Biochemist: The target is inosine-5'-monophosphate dehydrogenase from Methanosarcinales, an enzyme of guanine nucleotide synthesis. The sequence, possibly a single domain, is: MTRGVITVPMDIPVKEVAYLMANQHVSGIAVIDHTGEIVGVISEMDMLKTVKDESLLDKPVESIMNYYVQSVKPTTSLKVAAEMMMEHGFHRLIVLSESGVGASNRPIGILSASDIVKIISQAY

The starting design is a 65-residue minibinder: MSEEDIRLNTAFTLHLIRSLVEFGEFDNVEILLEDAKEAEYLRPYYDEFKRVFEELKEEYRRRNQ

Predicted complex (target, then binder):
């Protein structure tokens, strides 16, 4: 299921995001600036806005994306991550690095509930 | 952090390594390893994480040549 984290630039047209989601079978995409830092997230739920207003399809993804990136560090407690998902109804969390080479807040992964189940099955 | 919490989070780190290597995202694994090295409760497992990464990277190269 997981293909790593898919990213797009802020100015990509919304319609290109629709093609990407459909063709790659992903429901959430990280939006990055020119330095590779995350600036937002776009989900299938956000894309539903285009059904009510088709003019959004030609606009940059930044016009409809969620600026509140729901994220964890690789070092965040898995229990905390699970609590975030349960409490807020988040389907996915972006895994962000804060200490790597290059830009801070770089998306390096994605964590879903099914990933957590896999992790539980592998932990002893 | 409890032993159970450490076990879950070491499994989380290994899961991320496997997922990233599956898609050839080796640079992102290097970043992940730096994060793990800086975290006190993961640092003792750093050599294992690196060993697993090297094994999976070699396996990836064999499958994709």
């Amino acid at each position: 299921m997981t293909r790593g984290v898919i990213t797009v630039p802020m100015d990509i047209p919304v319609k290109e995001v629709a093609y990407l989601m459909a063709n790659q079978h992903v429901s959430g995409i990280a939006v990055i600036d020119h330095t590779g830092e995350i600036v937002g997230v776009i989900s299938e739920m956000d894309m539903l806005k285009t059904v009510k207003d088709e003019s959004l399809l030609d606009k940059p993804v930044e016009s409809i994306m969620n600026y509140y990136v729901q994220s964890v560090k690789p070092t965040t407690s898995l229990k905390v991550a699970a609590e975030m998902m349960m409490e807020h109804g988040f389907h996915r969390l972006i895994v962000l690095s804060e200490s790597g080479v290059g830009a801070s807040n770089r998306p390096i992964g994605i964590l879903s509930a099914s990933d957590i189940v896999k992790i539980i099955s592998q932990a002893y | 952090m409890s032993e159970e919490d450490i076990r879950l989070n070491t499994a989380f780190t290994l899961h991320l390594i496997r997922s990233l290597v599956e898609f050839g995202e080796f640079d992102n694994v290097e970043i992940l390893l730096e994060d793990a090295k800086e975290a006190e409760y993961l640092r003792p497992y750093y050599d294992e994480f690196k060993r697993v990464f090297e094994e999976l990277k070699e396996e990836y190269r064999r499958r994709n040549q």

Where does it sit?

Structural biologist: It covers a hydrophobic patch formed by target P74, L78, V95, I108, L111 and I119, bordered by polar side chains and exposed loop backbone. Binder helices 1 and 2 supply most of the contacts. All structures and binding outcomes here are computed, not measured. Substitutions are always in the binder, and each variant is built on the current lead, initially the starting design.

Biochemist: Does combining D5E, H15I and F23E favour binding or disfavour it?

Structural biologist: It is predicted to disfavour it strongly. D5 has no stable target contact, but H15, also in helix 1, lies against target D115 and I119, and loop residue F23 covers target T2, R3 and G4. The variant has no reliable pose, so damage at those two sites is only an inference.

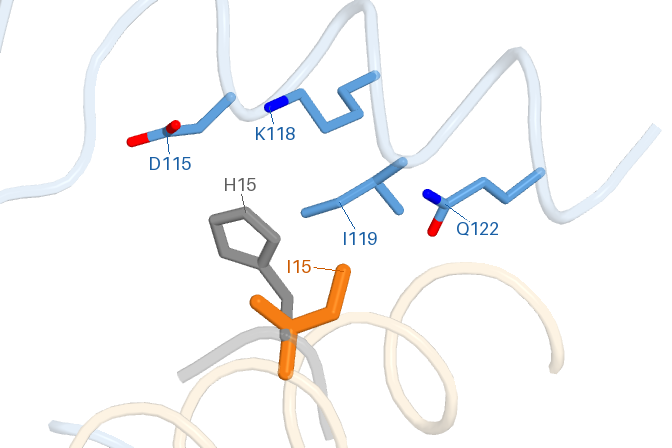
H15I, with the old side chain gray, the new one orange, and target D115, K118, I119 and Q122 blue. Only one of the repeated predictions is pictured each time, with dashes for its possible hydrogen bonds; the text follows the consensus of the predictions, so the two can differ.

Biochemist: Suppose I claim that the A11M, R18Y, I31L variant binds better than the current lead. Do you agree?

Structural biologist: I disagree; it is predicted to be about equal. In helix 1, methionine at 11 keeps target A123 and adds Q122, which R18 grazes and its tyrosine replacement misses. In helix 2, L31 rests against target S99 and R106, where isoleucine only brushes S97 and R106. Binder R7 loses target Y124. Gains and losses may cancel, and nothing is kept.

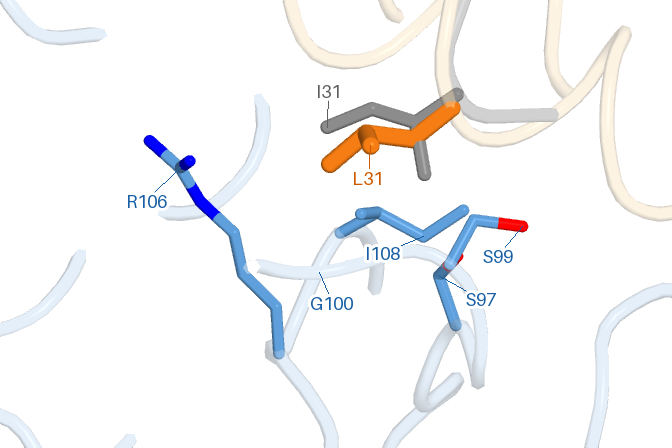
I31L beside target S97, S99 and R106.

Biochemist: What do you predict for complex formation with N9L and F23S?

Structural biologist: It is predicted to be heavily disfavoured. N9 in helix 1 hydrogen-bonds to the backbone of target T76 and L78, which a leucine side chain cannot do. Serine also removes the ring covering the target's N-terminal loop. Either could matter, but no dependable complex emerges to show which.

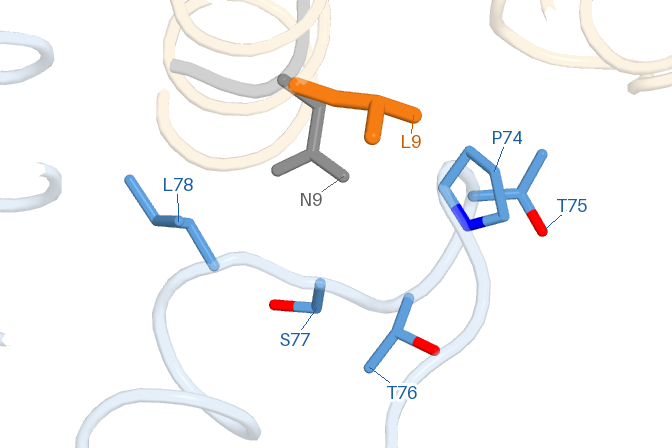
N9L laid onto the earlier design's pose, near target T76, S77 and L78.

Biochemist: Would H15S with F23N count as affinity maturation?

Structural biologist: No, predicted affinity erodes. Smaller polar groups replace the rings lying against target D115 and I119 and against T2 to G4. That plausibly buries less surface, although the variant's placement is uncertain.

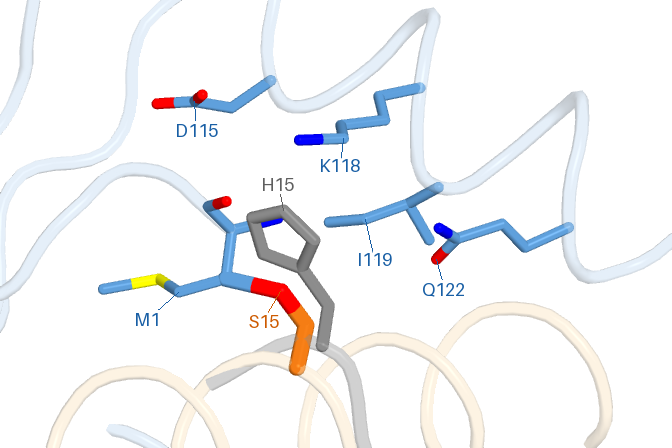
H15S near target D115, K118 and I119.

Biochemist: Do D5W and D35W favour binding or disfavour it?

Structural biologist: They sharply disfavour it in the prediction. D5 has no lasting contact to lose, whereas D35 in helix 2 hydrogen-bonds to target S97. A bulky indole cannot accept hydrogen bonds as a carboxylate does, making D35W the likelier cause, though there is no trustworthy pose to check.

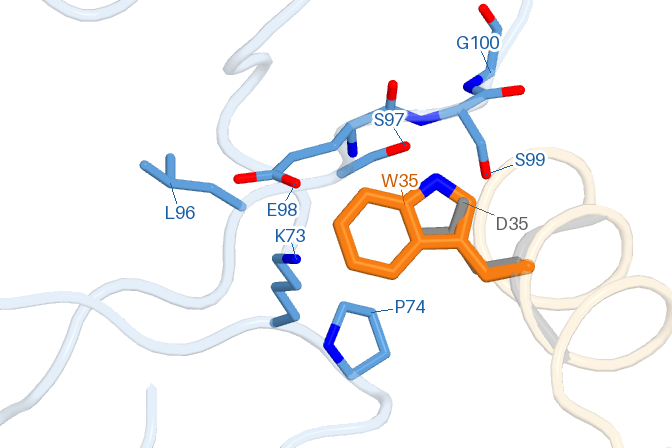
D35W laid onto the earlier design's pose, near target P74, S97, E98 and S99.

Biochemist: My claim is that F12L, F23D and N28I make a better binder. Agree or disagree?

Structural biologist: Disagree; it is predicted to bind far worse. F12 in helix 1 nestles among target P74, L78, L111 and I119, a space leucine may underfill. The F23 ring goes too, and helix 2 changes where N28 meets target I108. With no settled pose, I cannot separate these effects.

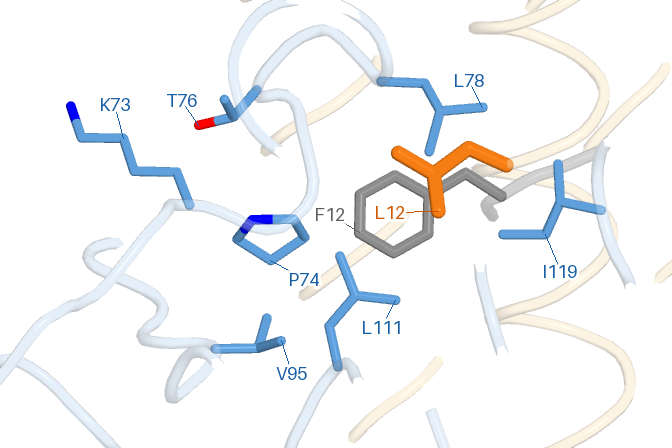
F12L among target P74, L78, L111 and I119.

Biochemist: How should T10V with I31L affect complex formation?

Structural biologist: It is predicted to be favoured, and this variant becomes the current lead. Position 10 in helix 1 makes no steady target contact with either side chain. Leucine at 31 again turns a glancing touch into packing against target S99 and R106, and binder D35 gains a hydrogen bond to the S99 backbone. Leucine may seat helix 2 better, but the earlier variant containing it comes out level, so V10 could contribute in a way the contacts do not show.

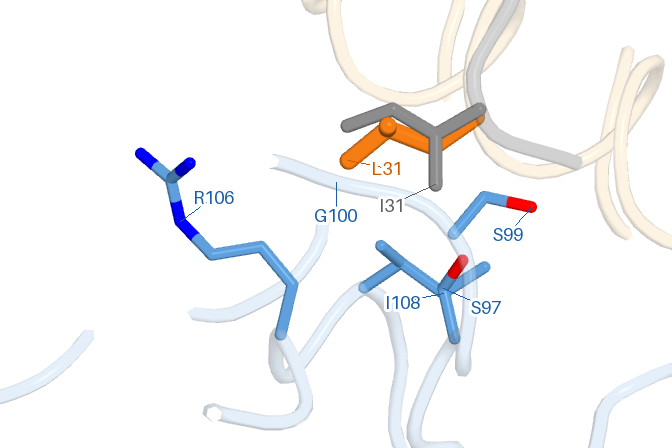
I31L with target S97, S99, R106 and I108.

Biochemist: Would L8D with F23L be an affinity-maturing change?

Structural biologist: No, expected affinity falls steeply. L8 in helix 1 lies against target L78, K79 and Y124, while F23 now contacts target R3. The variant cannot be placed reliably, but burying aspartate in largely nonpolar surroundings is probably costly, even with a lysine nearby.

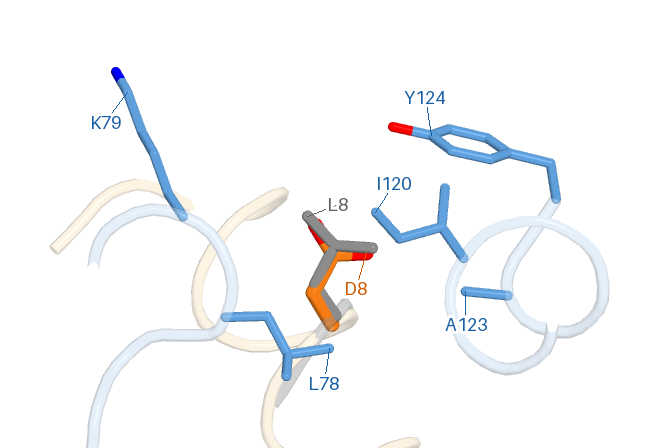
L8D near target L78, K79, I120 and Y124.

Biochemist: Do H15Y and Y41F favour binding or disfavour it?

Structural biologist: They are predicted to favour it, and both are carried forward. Y15 keeps histidine's contacts with target K118 and I119, and adds packing and a hydrogen bond to D115. Its longer ring and hydroxyl seem suited to this partly polar edge. In helix 3, F41 trades tyrosine's hydrogen bond to the target T75 backbone for packing against that residue, while binder L8 loses target L78. Neither substitution can take sole credit.

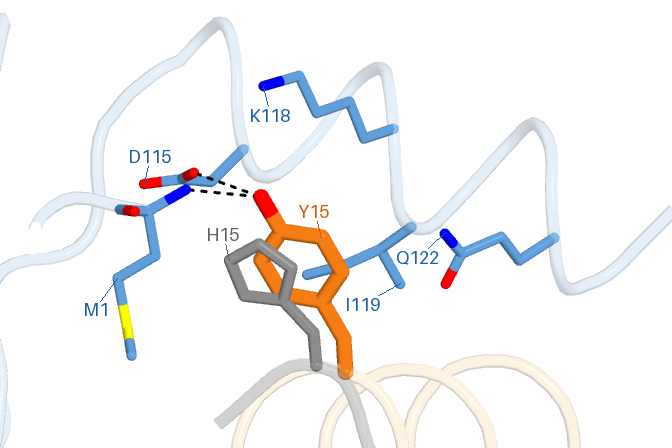
H15Y beside target D115, K118 and I119.

Biochemist: I propose that F12L with D35L beats the current lead. Do you agree?

Structural biologist: No; modelled binding is far worse, with no convincing pose. D35 by now hydrogen-bonds to target S97 and S99 and to the backbone of E98 and S99. Leucine is similar in size but has no side-chain acceptors. F12L also removes the ring from the hydrophobic patch, so two anchors may be weakened together.

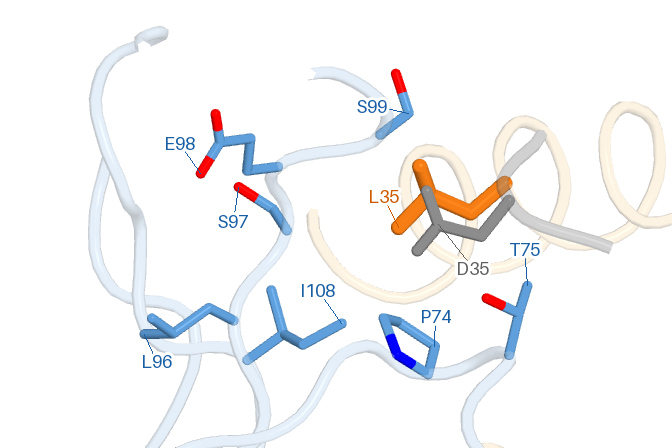
D35L near target P74, S97, E98 and S99.

Biochemist: Predict the effect of N9L, Y15W and S19M on complex formation.

Structural biologist: It is predicted to be strongly disfavoured. Leucine again removes the amide that bonds to the backbone of target T76 and L78, and tryptophan lacks tyrosine's hydroxyl for target D115. S19, further along helix 1, has no steady contact beforehand. The new arrangement is unresolved, so lost hydrogen bonds are only a plausible explanation.

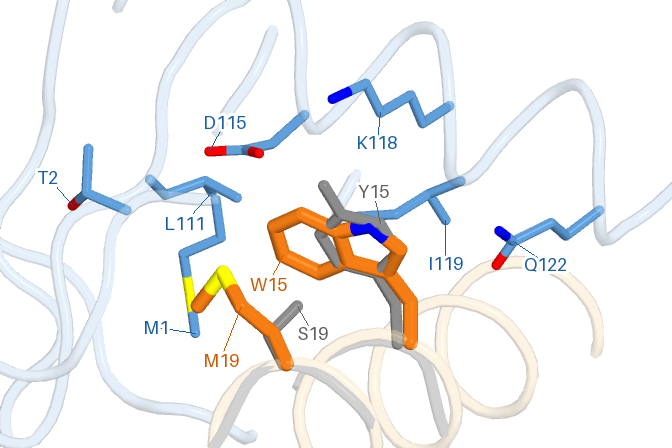
Y15W and S19M laid onto the earlier design's pose, near target M1, T2, D115 and I119.

Biochemist: Do F23G and F41Y mature affinity?

Structural biologist: No, predicted affinity stays flat, and the current lead stands. Glycine gives up F23's contact with target R3 and just grazes G4, while Y41 regains its hydrogen bond to the target T75 backbone. Binder S19 gains a backbone hydrogen bond with target G4, and binder L20 meets target I108, but the D35 backbone loses its bond to target S99. The ring at 23 thus appears dispensable here, which cautions against blaming that position for earlier losses.

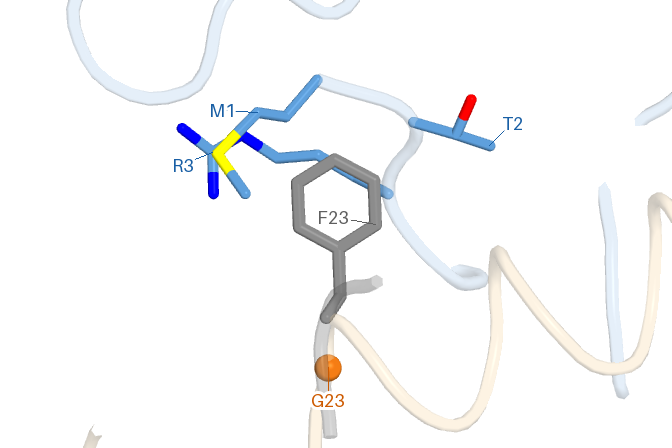
F23G beside target M1, T2 and R3.

Biochemist: Is binding favoured or disfavoured by Y15F, E25Y and D35E?

Structural biologist: Greatly disfavoured, according to the prediction. F15 still lies against target D115, K118 and I119 but loses the hydrogen bond. Loop residue 25, previously unengaged, reaches target G4, while binder F23 loses target R3. E35 retains most of aspartate's contacts, except the bond from its own backbone to target S99. These modest changes only partly explain so large a drop.

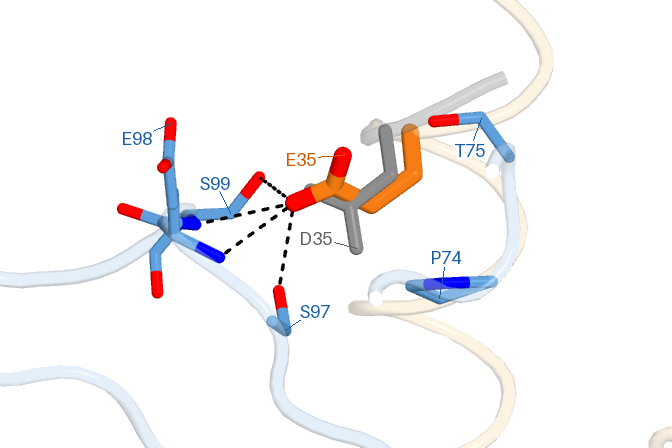
D35E with target P74, S97, E98 and S99.

Biochemist: Claim: the L20M, E22P, E38G variant is a better binder. Agree or disagree?

Structural biologist: Agree; it is predicted to bind better and becomes the current lead. In helix 1, flexible M20 settles against target I108, which leucine hardly reaches. Loop residue P22 meets target M1, where glutamate has no stable contact, and may also stiffen the turn. Position 38 in helix 2 stays unengaged. Binder S19 gains the backbone bond with target G4, and binder L16 shifts from target P74 to V95. A closer fit around the end of helix 1 may explain the joint gain.

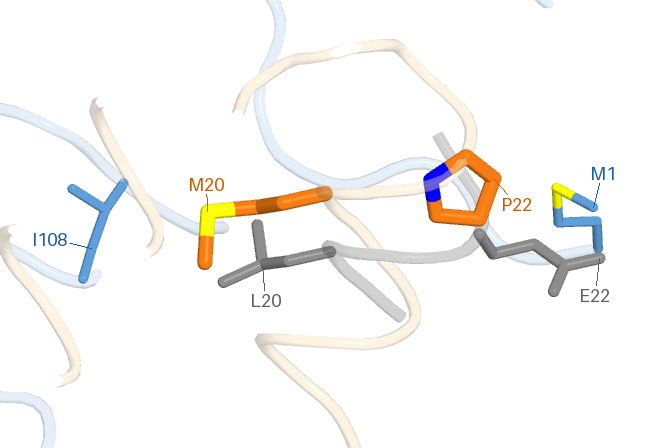
L20M and E22P with target M1 and I108.

Biochemist: What happens to complex formation with E4Q, N9H and E34Q?

Structural biologist: It is predicted to be disfavoured. Q4 in helix 1 keeps glutamate's hydrogen bond to target Y124, and Q34 in helix 2 loses only a faint touch on target S99. H9 bonds to the backbone of target P74 and T76 instead of T76 and L78. Binder F12 loses target P74 and binder F41 loses target T75, suggesting that histidine's different geometry disturbs neighbouring packing.

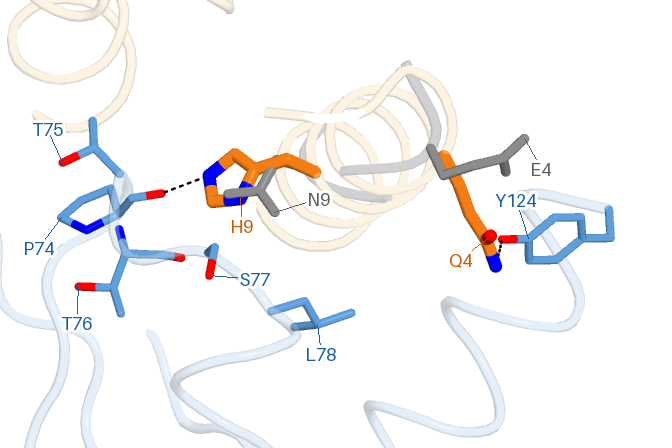
N9H and E4Q with target P74, T76, L78 and Y124.

Biochemist: Would P22E, L31I and F41Y together be affinity-maturing?

Structural biologist: No, computed affinity erodes severely. Position 22 loses target M1, position 41 loses target T75, and I31 keeps target S99 and R106 but not S97. Binder N28 gains a hydrogen bond to target R106, yet binder S19, M20 and D35 lose target G4, I108 and P74, respectively. Since F41Y also appears in a neutral variant, I suspect the other reversions or the combination.

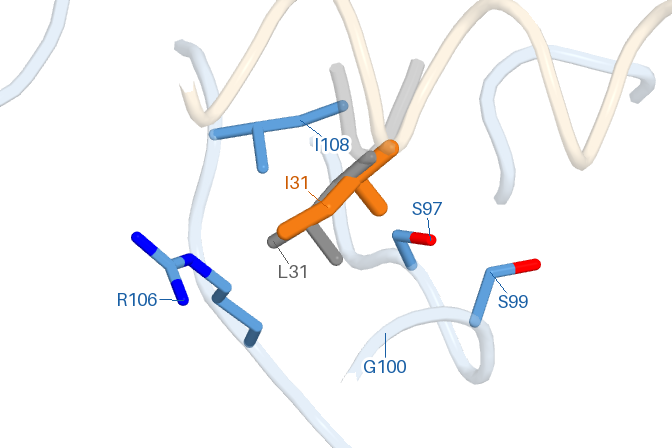
L31I near target S97, S99 and R106.

Biochemist: Do L16V and N28Q favour binding or disfavour it?

Structural biologist: They are expected to disfavour it strongly. Q28 keeps asparagine's contact with target I108, but V16 no longer reaches target V95. Binder R7, L8 and S19 also lose target A123, I120 and G4, respectively. Valine is shorter and less suited to helices than leucine, so it may unsettle helix 1, though its effect is not isolated.

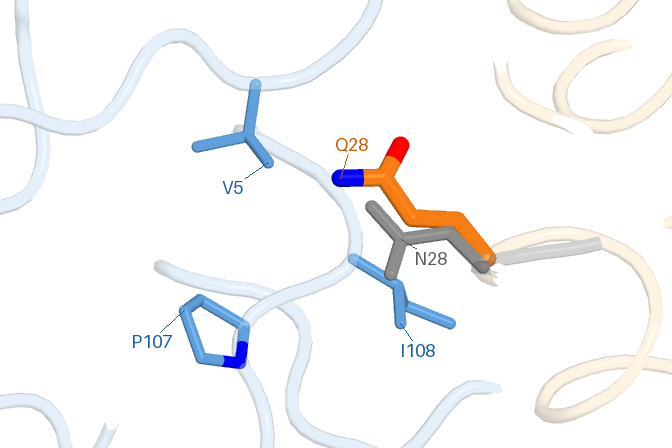
N28Q beside target V5, P107 and I108.

Biochemist: Say I claim that F12W with L42N binds better. Do you agree?

Structural biologist: I disagree; predicted binding is far worse. W12 retains target L78, V95, L111 and I119 but loses P74, and N42 in helix 3 gives up leucine's slight touch on target T75. Binder N9 loses its bond to target T76, and binder F41 leaves target T75. The larger ring may fit poorly, or asparagine may weaken the binder's own packing.

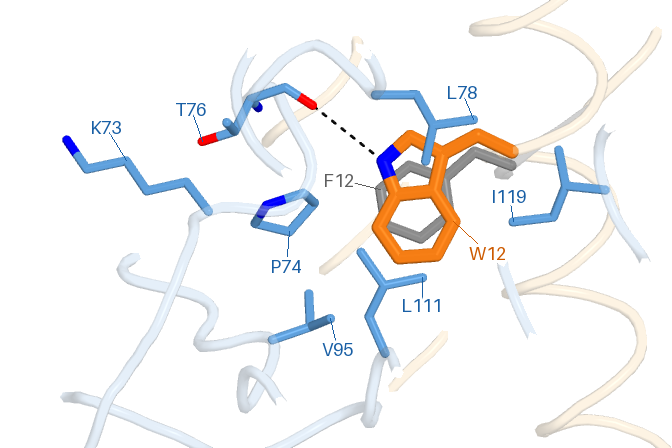
F12W among target P74, L78, V95, L111 and I119.

Biochemist: What is your prediction for complex formation with E25M, L31I and A39D?

Structural biologist: It is predicted to be heavily disfavoured. In the current lead, E25 forms a salt bridge with target R3; methionine gives that up and touches target G4. I31 again loses target S97. Loop residue 39 still meets target T75, but now carries a charge that may be costly to bury. Binder L8, D35 and F41 also lose packing against target I120, S97 and T75, respectively, so several causes are possible.

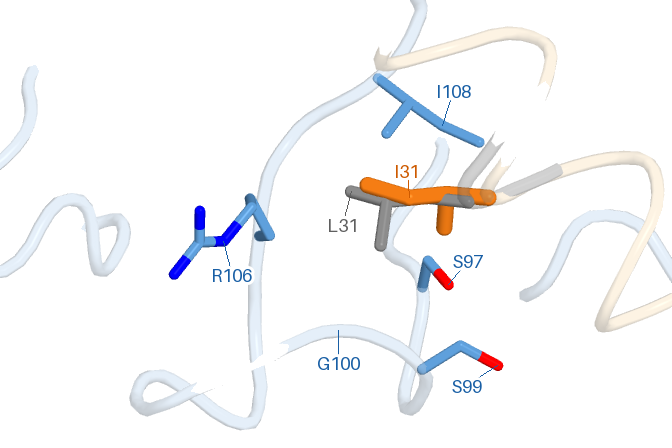
L31I with target S97, S99, R106 and I108.

Biochemist: Which design is best overall?

Structural biologist: The one carrying T10V, H15Y, L20M, E22P, I31L, E38G and Y41F. It has a confidently modelled interface and is predicted to bind far better than the start. Its sequence is: MSEEDIRLNVAFTLYLIRSMVPFGEFDNVELLLEDAKGAEFLRPYYDEFKRVFEELKEEYRRRNQ

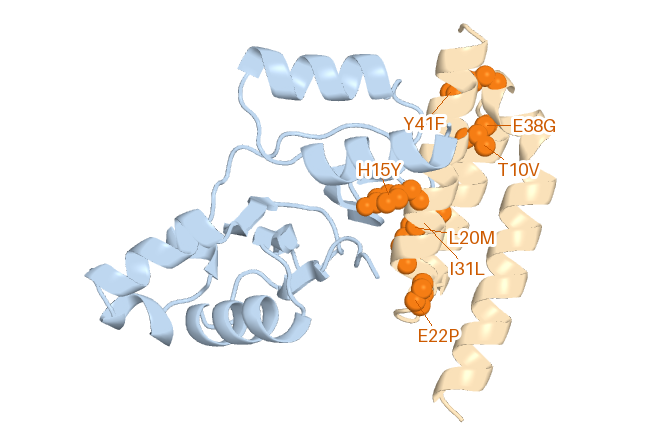
The final complex, with the target pale blue, the binder pale orange and side chains that differ from the start as orange spheres.

Biochemist: So what does this target want from a binder?

Structural biologist: The predictions favour a closely fitted hydrophobic centre: phenylalanine at 12 among target P74, L78, V95, L111 and I119, supported by leucines at 8 and 16. Around it they favour well-placed hydrogen bonds, from asparagine at 9 to the target T76 and L78 backbone, tyrosine at 15 to target D115, and aspartate at 35 to target S97 through S99.

At the edges, the favoured design puts methionine at 20 against target I108, proline at 22 against target M1, glutamate at 25 beside target R3, and leucine at 31 against target S99 and R106. Positions 23 and 41 show some latitude, depending on context.

The predictions argue against charge at 8, resizing 12, shortening 16, dropping the hydroxyl at 15, returning to isoleucine at 31, or replacing N9 or D35, even with other polar residues. Because every variant combines substitutions, each single-position preference remains an inference.